# Designing a nanobody against HesB

The target is the Fe-S cluster assembly protein HesB from a Streptosporangiales bacterium.

Target sequence: MLALTDNAVSVIRQLASTTETPETTGVRIATSDEETLSLALAPEATDGDQVVENQGARVYLAGDAATLLNDRTLDAAVEEDGSVQFFVAPDAPETPQEG

Starting nanobody, numbered sequentially along the chain: QVQLVESGGGLVQAGGSLRLSCAASGNIYSINEMGWYRQTPGSQRELVATIRWGSDYGAGNTNYVDSVKGRFTISGDNAKNTVYLQMSSLKPEDTAVYYCNLVQGGGKYYIGSFYWGQGTQVTVSS

Folding the sequences together gives this model.
């Protein structure tokens, strides 16, 4: 099961609060190809999603993503400009690209 | 880093129209979604419209908050990393700072990122 840091919980709750359905909105993670992940705000789980909930923060994992992220930890960082980075702890460079 | 620059805001009379543009630059390689949010003083930023790309969502999928359906149209030019918001039949309650948003996916250990622009003011006078 994917774990969430306190930072990830806080950021996910904040993002959900921008929507019309903050009580069910979560971050949805899916695969785009074998090793690339896609990220979106989703108002609810899609059929077959694994649901991870912690302290009101929700993450929805499509089947392939649930497998890739099993027993991993999701972390997040907020930049000064308000941008948000989601990453697997402790593998946490400050950019979304390899580098 | 990714940078978002909004343009097209301004002052307009009720019933009028504006077209917002947002151009993204920097380390762009996998845009999942772009969109528009708006914020009035003392309130949290609220979603207005999104457009999604990617295998999981199909090409050009759009979504709108109920209060703007039929009046606002989001569109994108993926080749230019640009999203547009055509706003018509504007009302004083549409007055807000409009922020561009970009969601980009990552690699195996990079989940993804949410980026915000600096905002463009839209003011609708009665």

The structures and binding effects described here, however plausible, are predictions and have not been measured.

## CDR3 along the target's strands

The binder's Ile111 nestles among target residues Ile29, Leu69, Leu74, Phe86, Phe87 and Val88, and pairs its backbone with Phe86. What does I111R do? It comes out far behind the starting design in the prediction, with no reliable binding pose. Arginine's charge is probably costly to bury in such greasy surroundings.

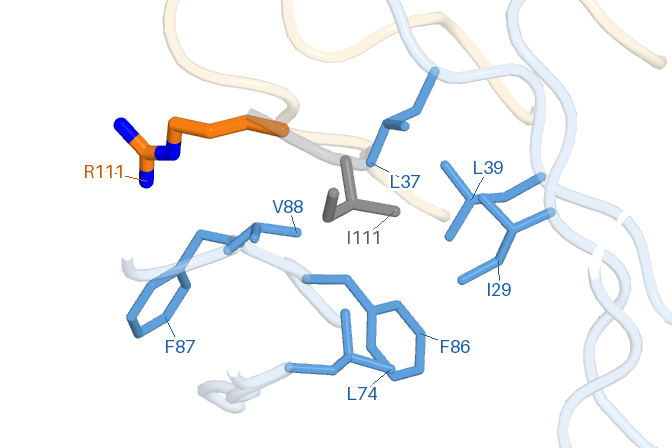
I111R, with the old side chain gray, the new one orange, and target residues including Ile29, Leu74 and Phe86 blue. The close-ups each come from a single predicted structure, whose polar contacts are dashed; some don't hold up in repeat predictions, and the text doesn't count them.

What about G106T, where the binder's glycine shares a backbone hydrogen bond with target Leu37? The variant falls behind and cannot be placed with confidence. A branched side chain may hinder the backbone shape needed for that pairing.

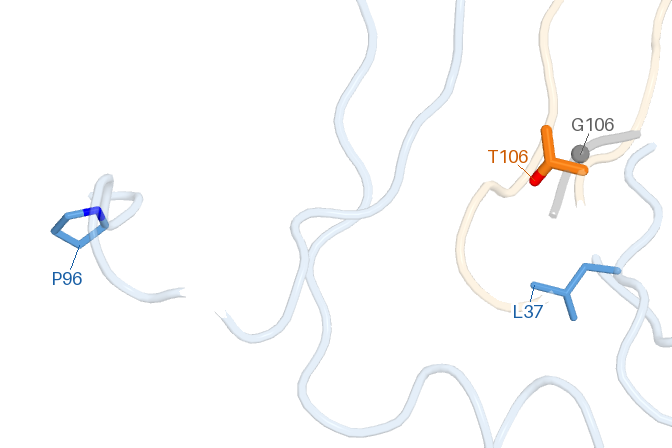
G106T beside target Leu37 and Pro96.

The binder's Tyr110 rests against target Pro93, so how does Y110G fare? The prediction puts it behind, and its pose is uncertain. Glycine may leave the loop too flexible.

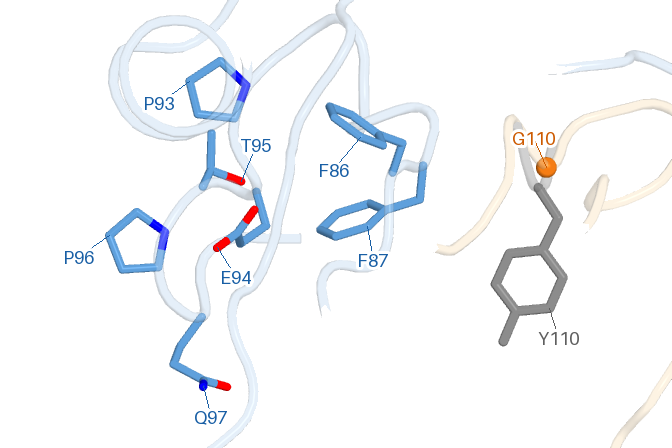
Y110G near target Phe86, Phe87 and Pro93.

The binder's Ser113 touches target Gln85 and hydrogen-bonds to it. What follows from S113L? This round ends far behind the parent, the best design so far, without a dependable pose. Leucine cannot make a side-chain hydrogen bond, and its bulk may fit poorly here.

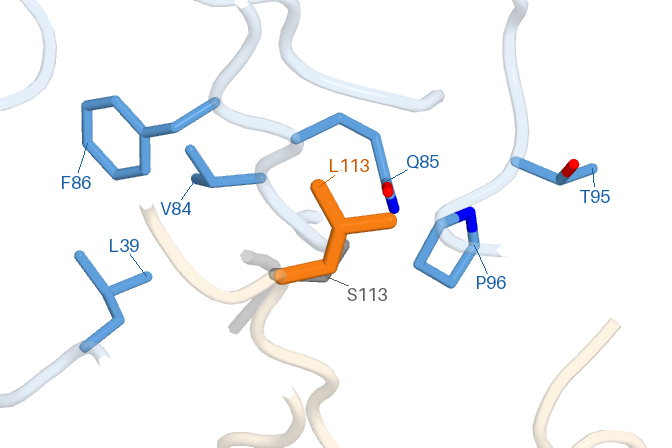
S113L laid onto the parent's pose, near target Val84, Gln85 and Phe86.

Back at the tyrosine that meets target Pro93, what does Y110S bring? It comes out about level. Ser110 only grazes target Phe86 and Phe87, while the binder's Ile111 gains contact with target Leu37. The ring therefore seems dispensable, though the mutation is not kept.

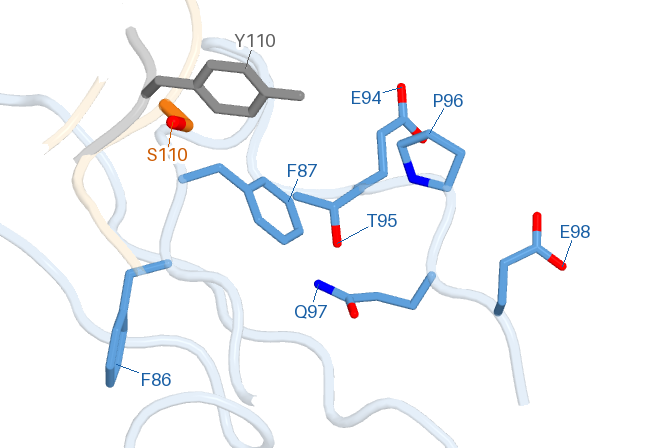
Y110S near target Phe86, Phe87 and Pro96.

## Contacts across the CDR loops

The binder's Asn32 touches target Ser38 and bonds to the backbone of Leu39, its Tyr57 lies on target Ala40, and its Ile111 fills the hydrophobic pocket. How does N32R/Y57K/I111L compare? It lands far behind in the prediction, with no convincing placement. Either the added positive charges or leucine's different branching could be responsible, and this round cannot separate them.

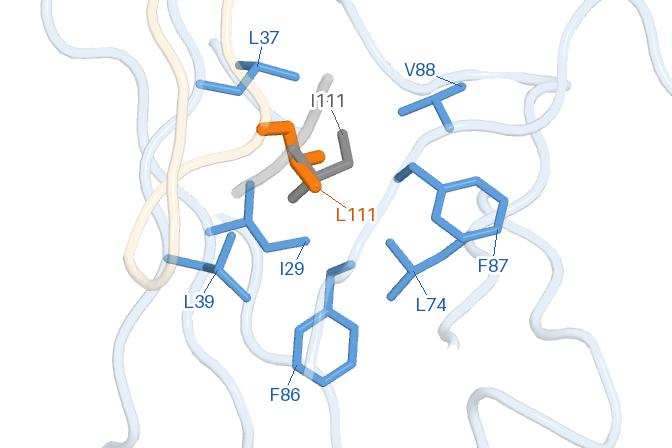
I111L among target residues including Ile29, Leu74 and Phe86.

In CDR3, Gly105 brushes target Leu37, Tyr109 pairs its backbone with target Val88, and Tyr110 meets target Pro93. What happens with G105I/Y109F/Y110T? The variant trails far behind, and no trustworthy pose emerges. Replacing glycine with isoleucine might strain the loop, but no single mutation can be blamed.

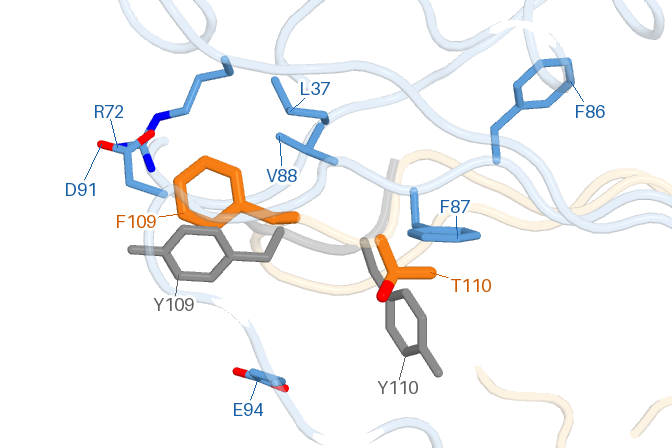
Y109F and Y110T near target Phe86, Phe87 and Val88.

In CDR2, Arg52 hydrogen-bonds to the backbone of target Leu41. What is the effect of R52F? The prediction is roughly a tie, and the parent stays. Phe52 leans on target Ala40, the binder's Tyr57 touches target Arg28 and bonds to its backbone, and the binder's Tyr110 reaches target Gln85. These gains may offset the lost bond.

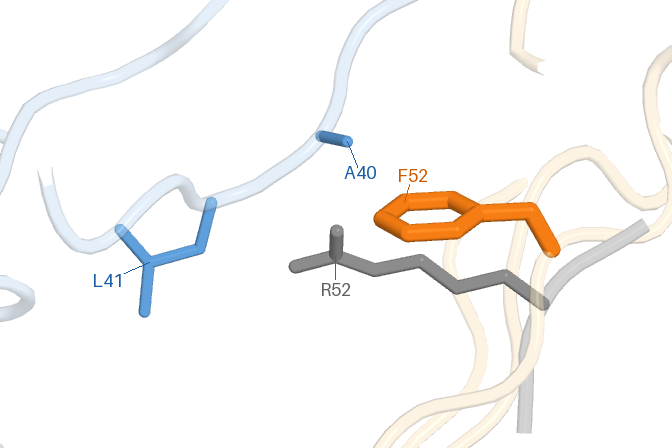
R52F beside target Ala40 and Leu41.

How does I111Q fare in the pocket lined by target Ile29, Leu74 and Phe86? It comes out far behind, again lacking a reliable pose. Glutamine is neutral, so the pocket appears to disfavor polar groups even without a charge.

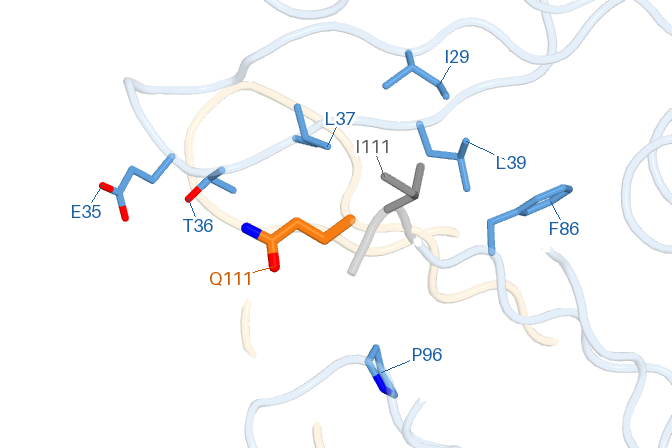
I111Q laid onto the parent's pose, near target Ile29, Leu37 and Phe86.

Tyr29 in CDR1 has no consistent contact with the target. What does Y29S do? It comes out far ahead in the prediction and becomes the new parent. Ser29 makes no lasting contact either, while the binder's Trp116 gains contact with target Leu15 and loses its bond to the backbone of target Gly82. These changes do not readily explain so large a gain, which may reflect an indirect effect on loop shape.

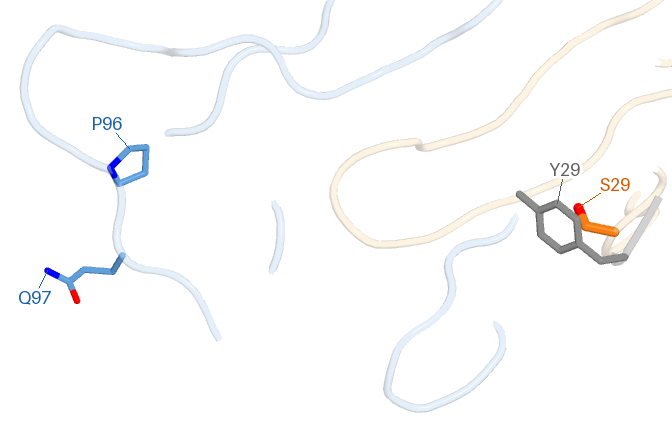
Y29S with target Pro96 and Gln97.

## Around target Gln85 and Phe86

In the Y29S parent, the binder's Ser113 simply rests against target Gln85. Where does S113Y place it? Far behind, according to the prediction. Tyr113 keeps the contact and adds a hydrogen bond to Gln85, but the binder's Trp116 leaves target Leu15. Accommodating the large ring may cost more than the new bond returns.

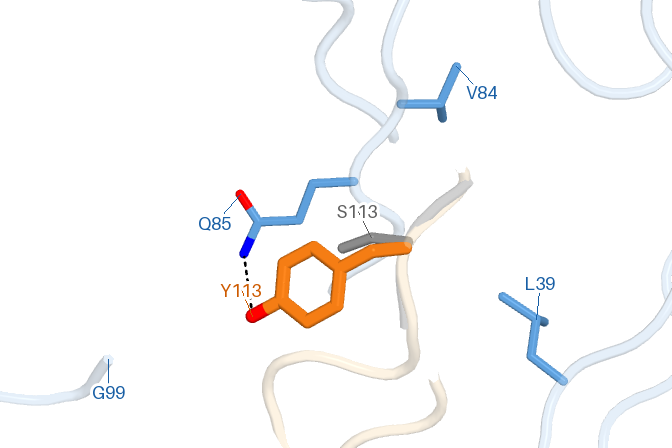
S113Y near target Leu39, Val84 and Gln85.

The binder's Tyr110 also lies against target Gln85 in this parent. What comes of Y110F? The variant drops behind. Phe110 only skims target Gln85, Phe86 and Phe87, and the binder's Gln44 loses a bond to the backbone of target Ser17. Since serine is tolerated at 110 while glycine and phenylalanine are not, a hydroxyl may help, although no bonding partner is evident.

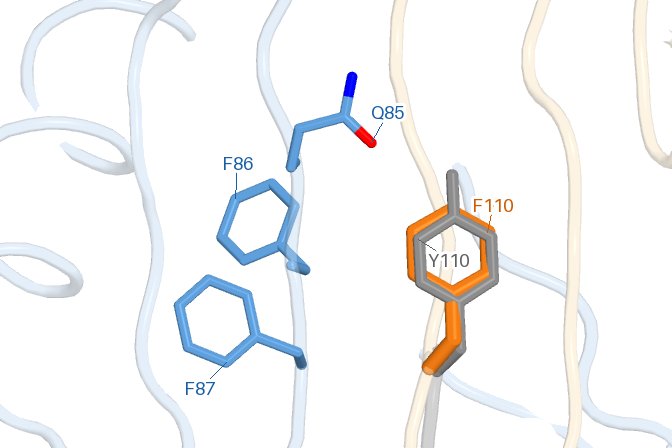
Y110F beside target Gln85, Phe86 and Phe87.

The binder's Ser30 has no stable target contact, its Gly107 grazes target Glu35 and Leu37, and its Ser113 touches target Gln85. How does S30N/G107D/S113Y turn out? It comes out ahead in the prediction, and all three mutations are carried forward.

Asn30 bonds to the backbone of target Leu37, Asp107 keeps the glycine's faint contacts, and Tyr113 both touches and bonds to target Gln85. The backbone of the binder's Trp116 gains a bond to target Ser83, although Trp116 loses target Leu15 and the binder's Tyr115 loses Ser83. Because S113Y alone does poorly, its value evidently depends on one or both companions.

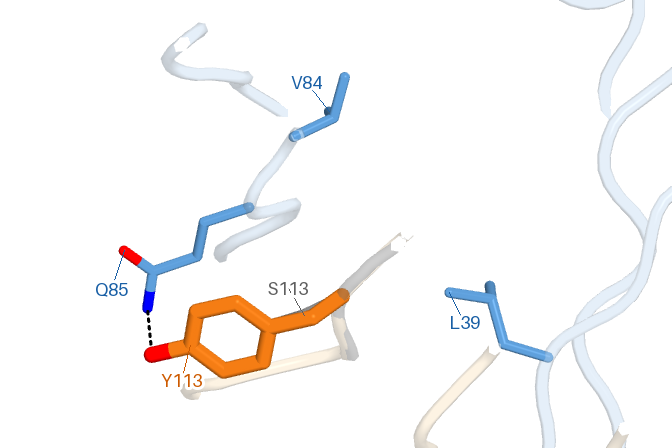
S113Y within S30N/G107D/S113Y, near target Leu39, Val84 and Gln85.

The binder's Ile111 now contacts target Leu37 as well as its original pocket. What does I111F make of that space? The prediction leaves it far behind. Phe111 meets the same residues and keeps the backbone pairing. Elsewhere, the binder's Tyr110 gains target Gln85 and Phe87, and its Trp116 loses the bond to target Ser83. The pocket probably selects for isoleucine's size and shape as well as its greasiness.

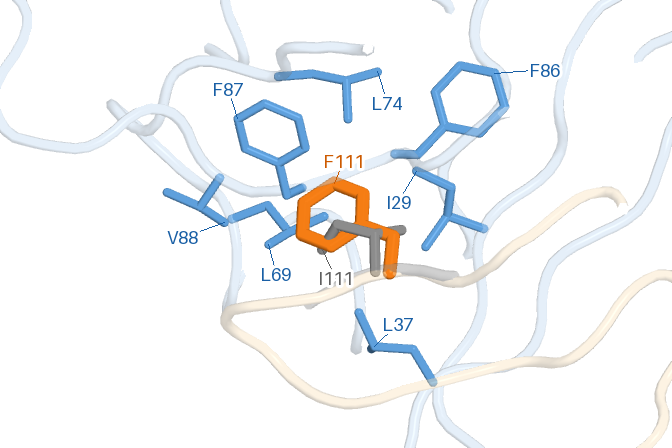
I111F among target residues including Leu37, Leu69, Leu74 and Phe86.

## Along target Glu35 to Leu41

Glu33 in CDR1 makes only glancing contact with target Ala40 and Leu41. What about E33W? This variant moves ahead in the prediction and takes over as parent. Trp33 settles onto target Ala40, a nonpolar surface that likely suits an aromatic ring better than a carboxylate.

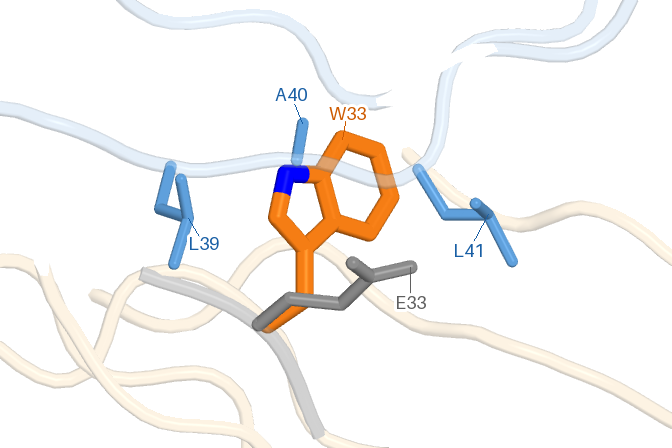
E33W beside target Leu39, Ala40 and Leu41.

The binder's Asp107 scarcely reaches target Glu35 and Leu37. What happens when D107G restores the glycine? The design falls far behind. Gly107 holds no steady contact, the pose shifts, and the binder loses the bonds from Tyr113 to target Gln85 and from Trp116 to the backbone of target Gly82. This isolates Asp107 as important in this parent, perhaps because it restrains the loop and so positions other residues.

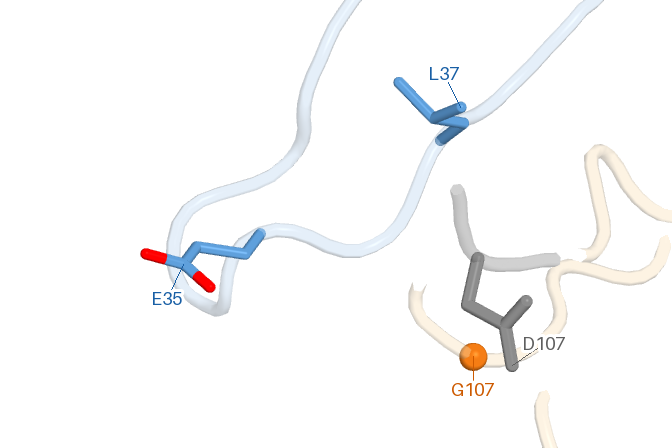
D107G beside target Glu35 and Leu37.

The binder's Phe114 sits against target Leu15, Leu39, Leu41 and Phe86, and pairs its backbone with Val84. How does F114V fare? It comes out behind in the prediction. Val114 keeps the pairing and touches target Leu15, Val84 and Phe86, but is probably too short to fill the site.

The binder's Trp33 picks up target Leu39 and Leu41, and its Tyr37 bonds to the backbone of target Leu15. However, its Tyr37 and Leu47 lose their contacts with target Thr18, and its Ile111 loses target Ile29.

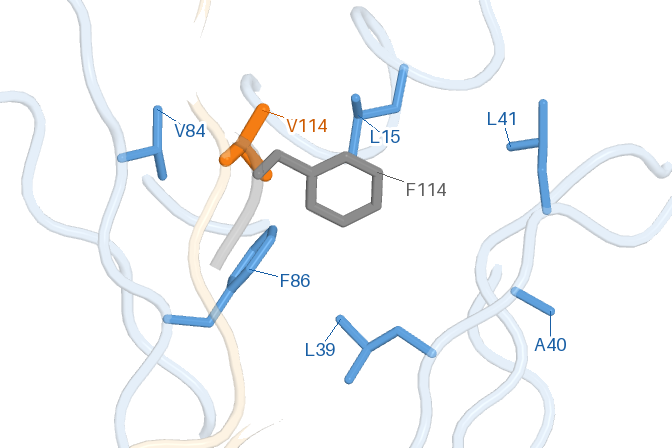
F114V near target Leu15, Leu39, Leu41 and Phe86.

## The interface as a whole

The best design carries Y29S/S30N/E33W/G107D/S113Y. It comes out far ahead of the start in the prediction, with a confidently modelled interface.

Final sequence: QVQLVESGGGLVQAGGSLRLSCAASGNISNINWMGWYRQTPGSQRELVATIRWGSDYGAGNTNYVDSVKGRFTISGDNAKNTVYLQMSSLKPEDTAVYYCNLVQGGDKYYIGYFYWGQGTQVTVSS

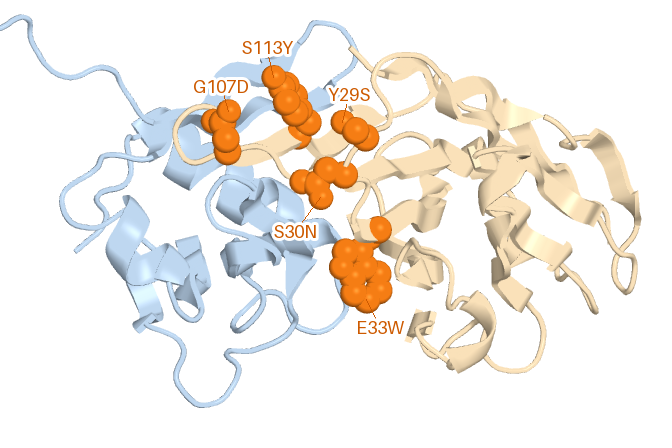
The final complex, with the target pale blue, the binder pale orange and the mutated side chains as orange spheres.

The predictions favor a CDR3 that pairs its backbone with target Leu37, Val84, Phe86 and Val88 and supplies well-fitted hydrophobic anchors. That means isoleucine at binder position 111, where charged, polar and aromatic replacements all do poorly, and phenylalanine over the smaller valine at 114. Tryptophan at 33 extends the nonpolar contact to target Ala40.

Around these anchors, the predictions favor serine over tyrosine at binder position 29, glycine at 106, aspartate at 107, and tyrosine or serine at 110. Bulk at 113 is best avoided as a lone change, since tyrosine comes out ahead only alongside Asn30 and Asp107. Positions with little target contact also deserve attention, as 29 and 107 both have large effects on predicted binding.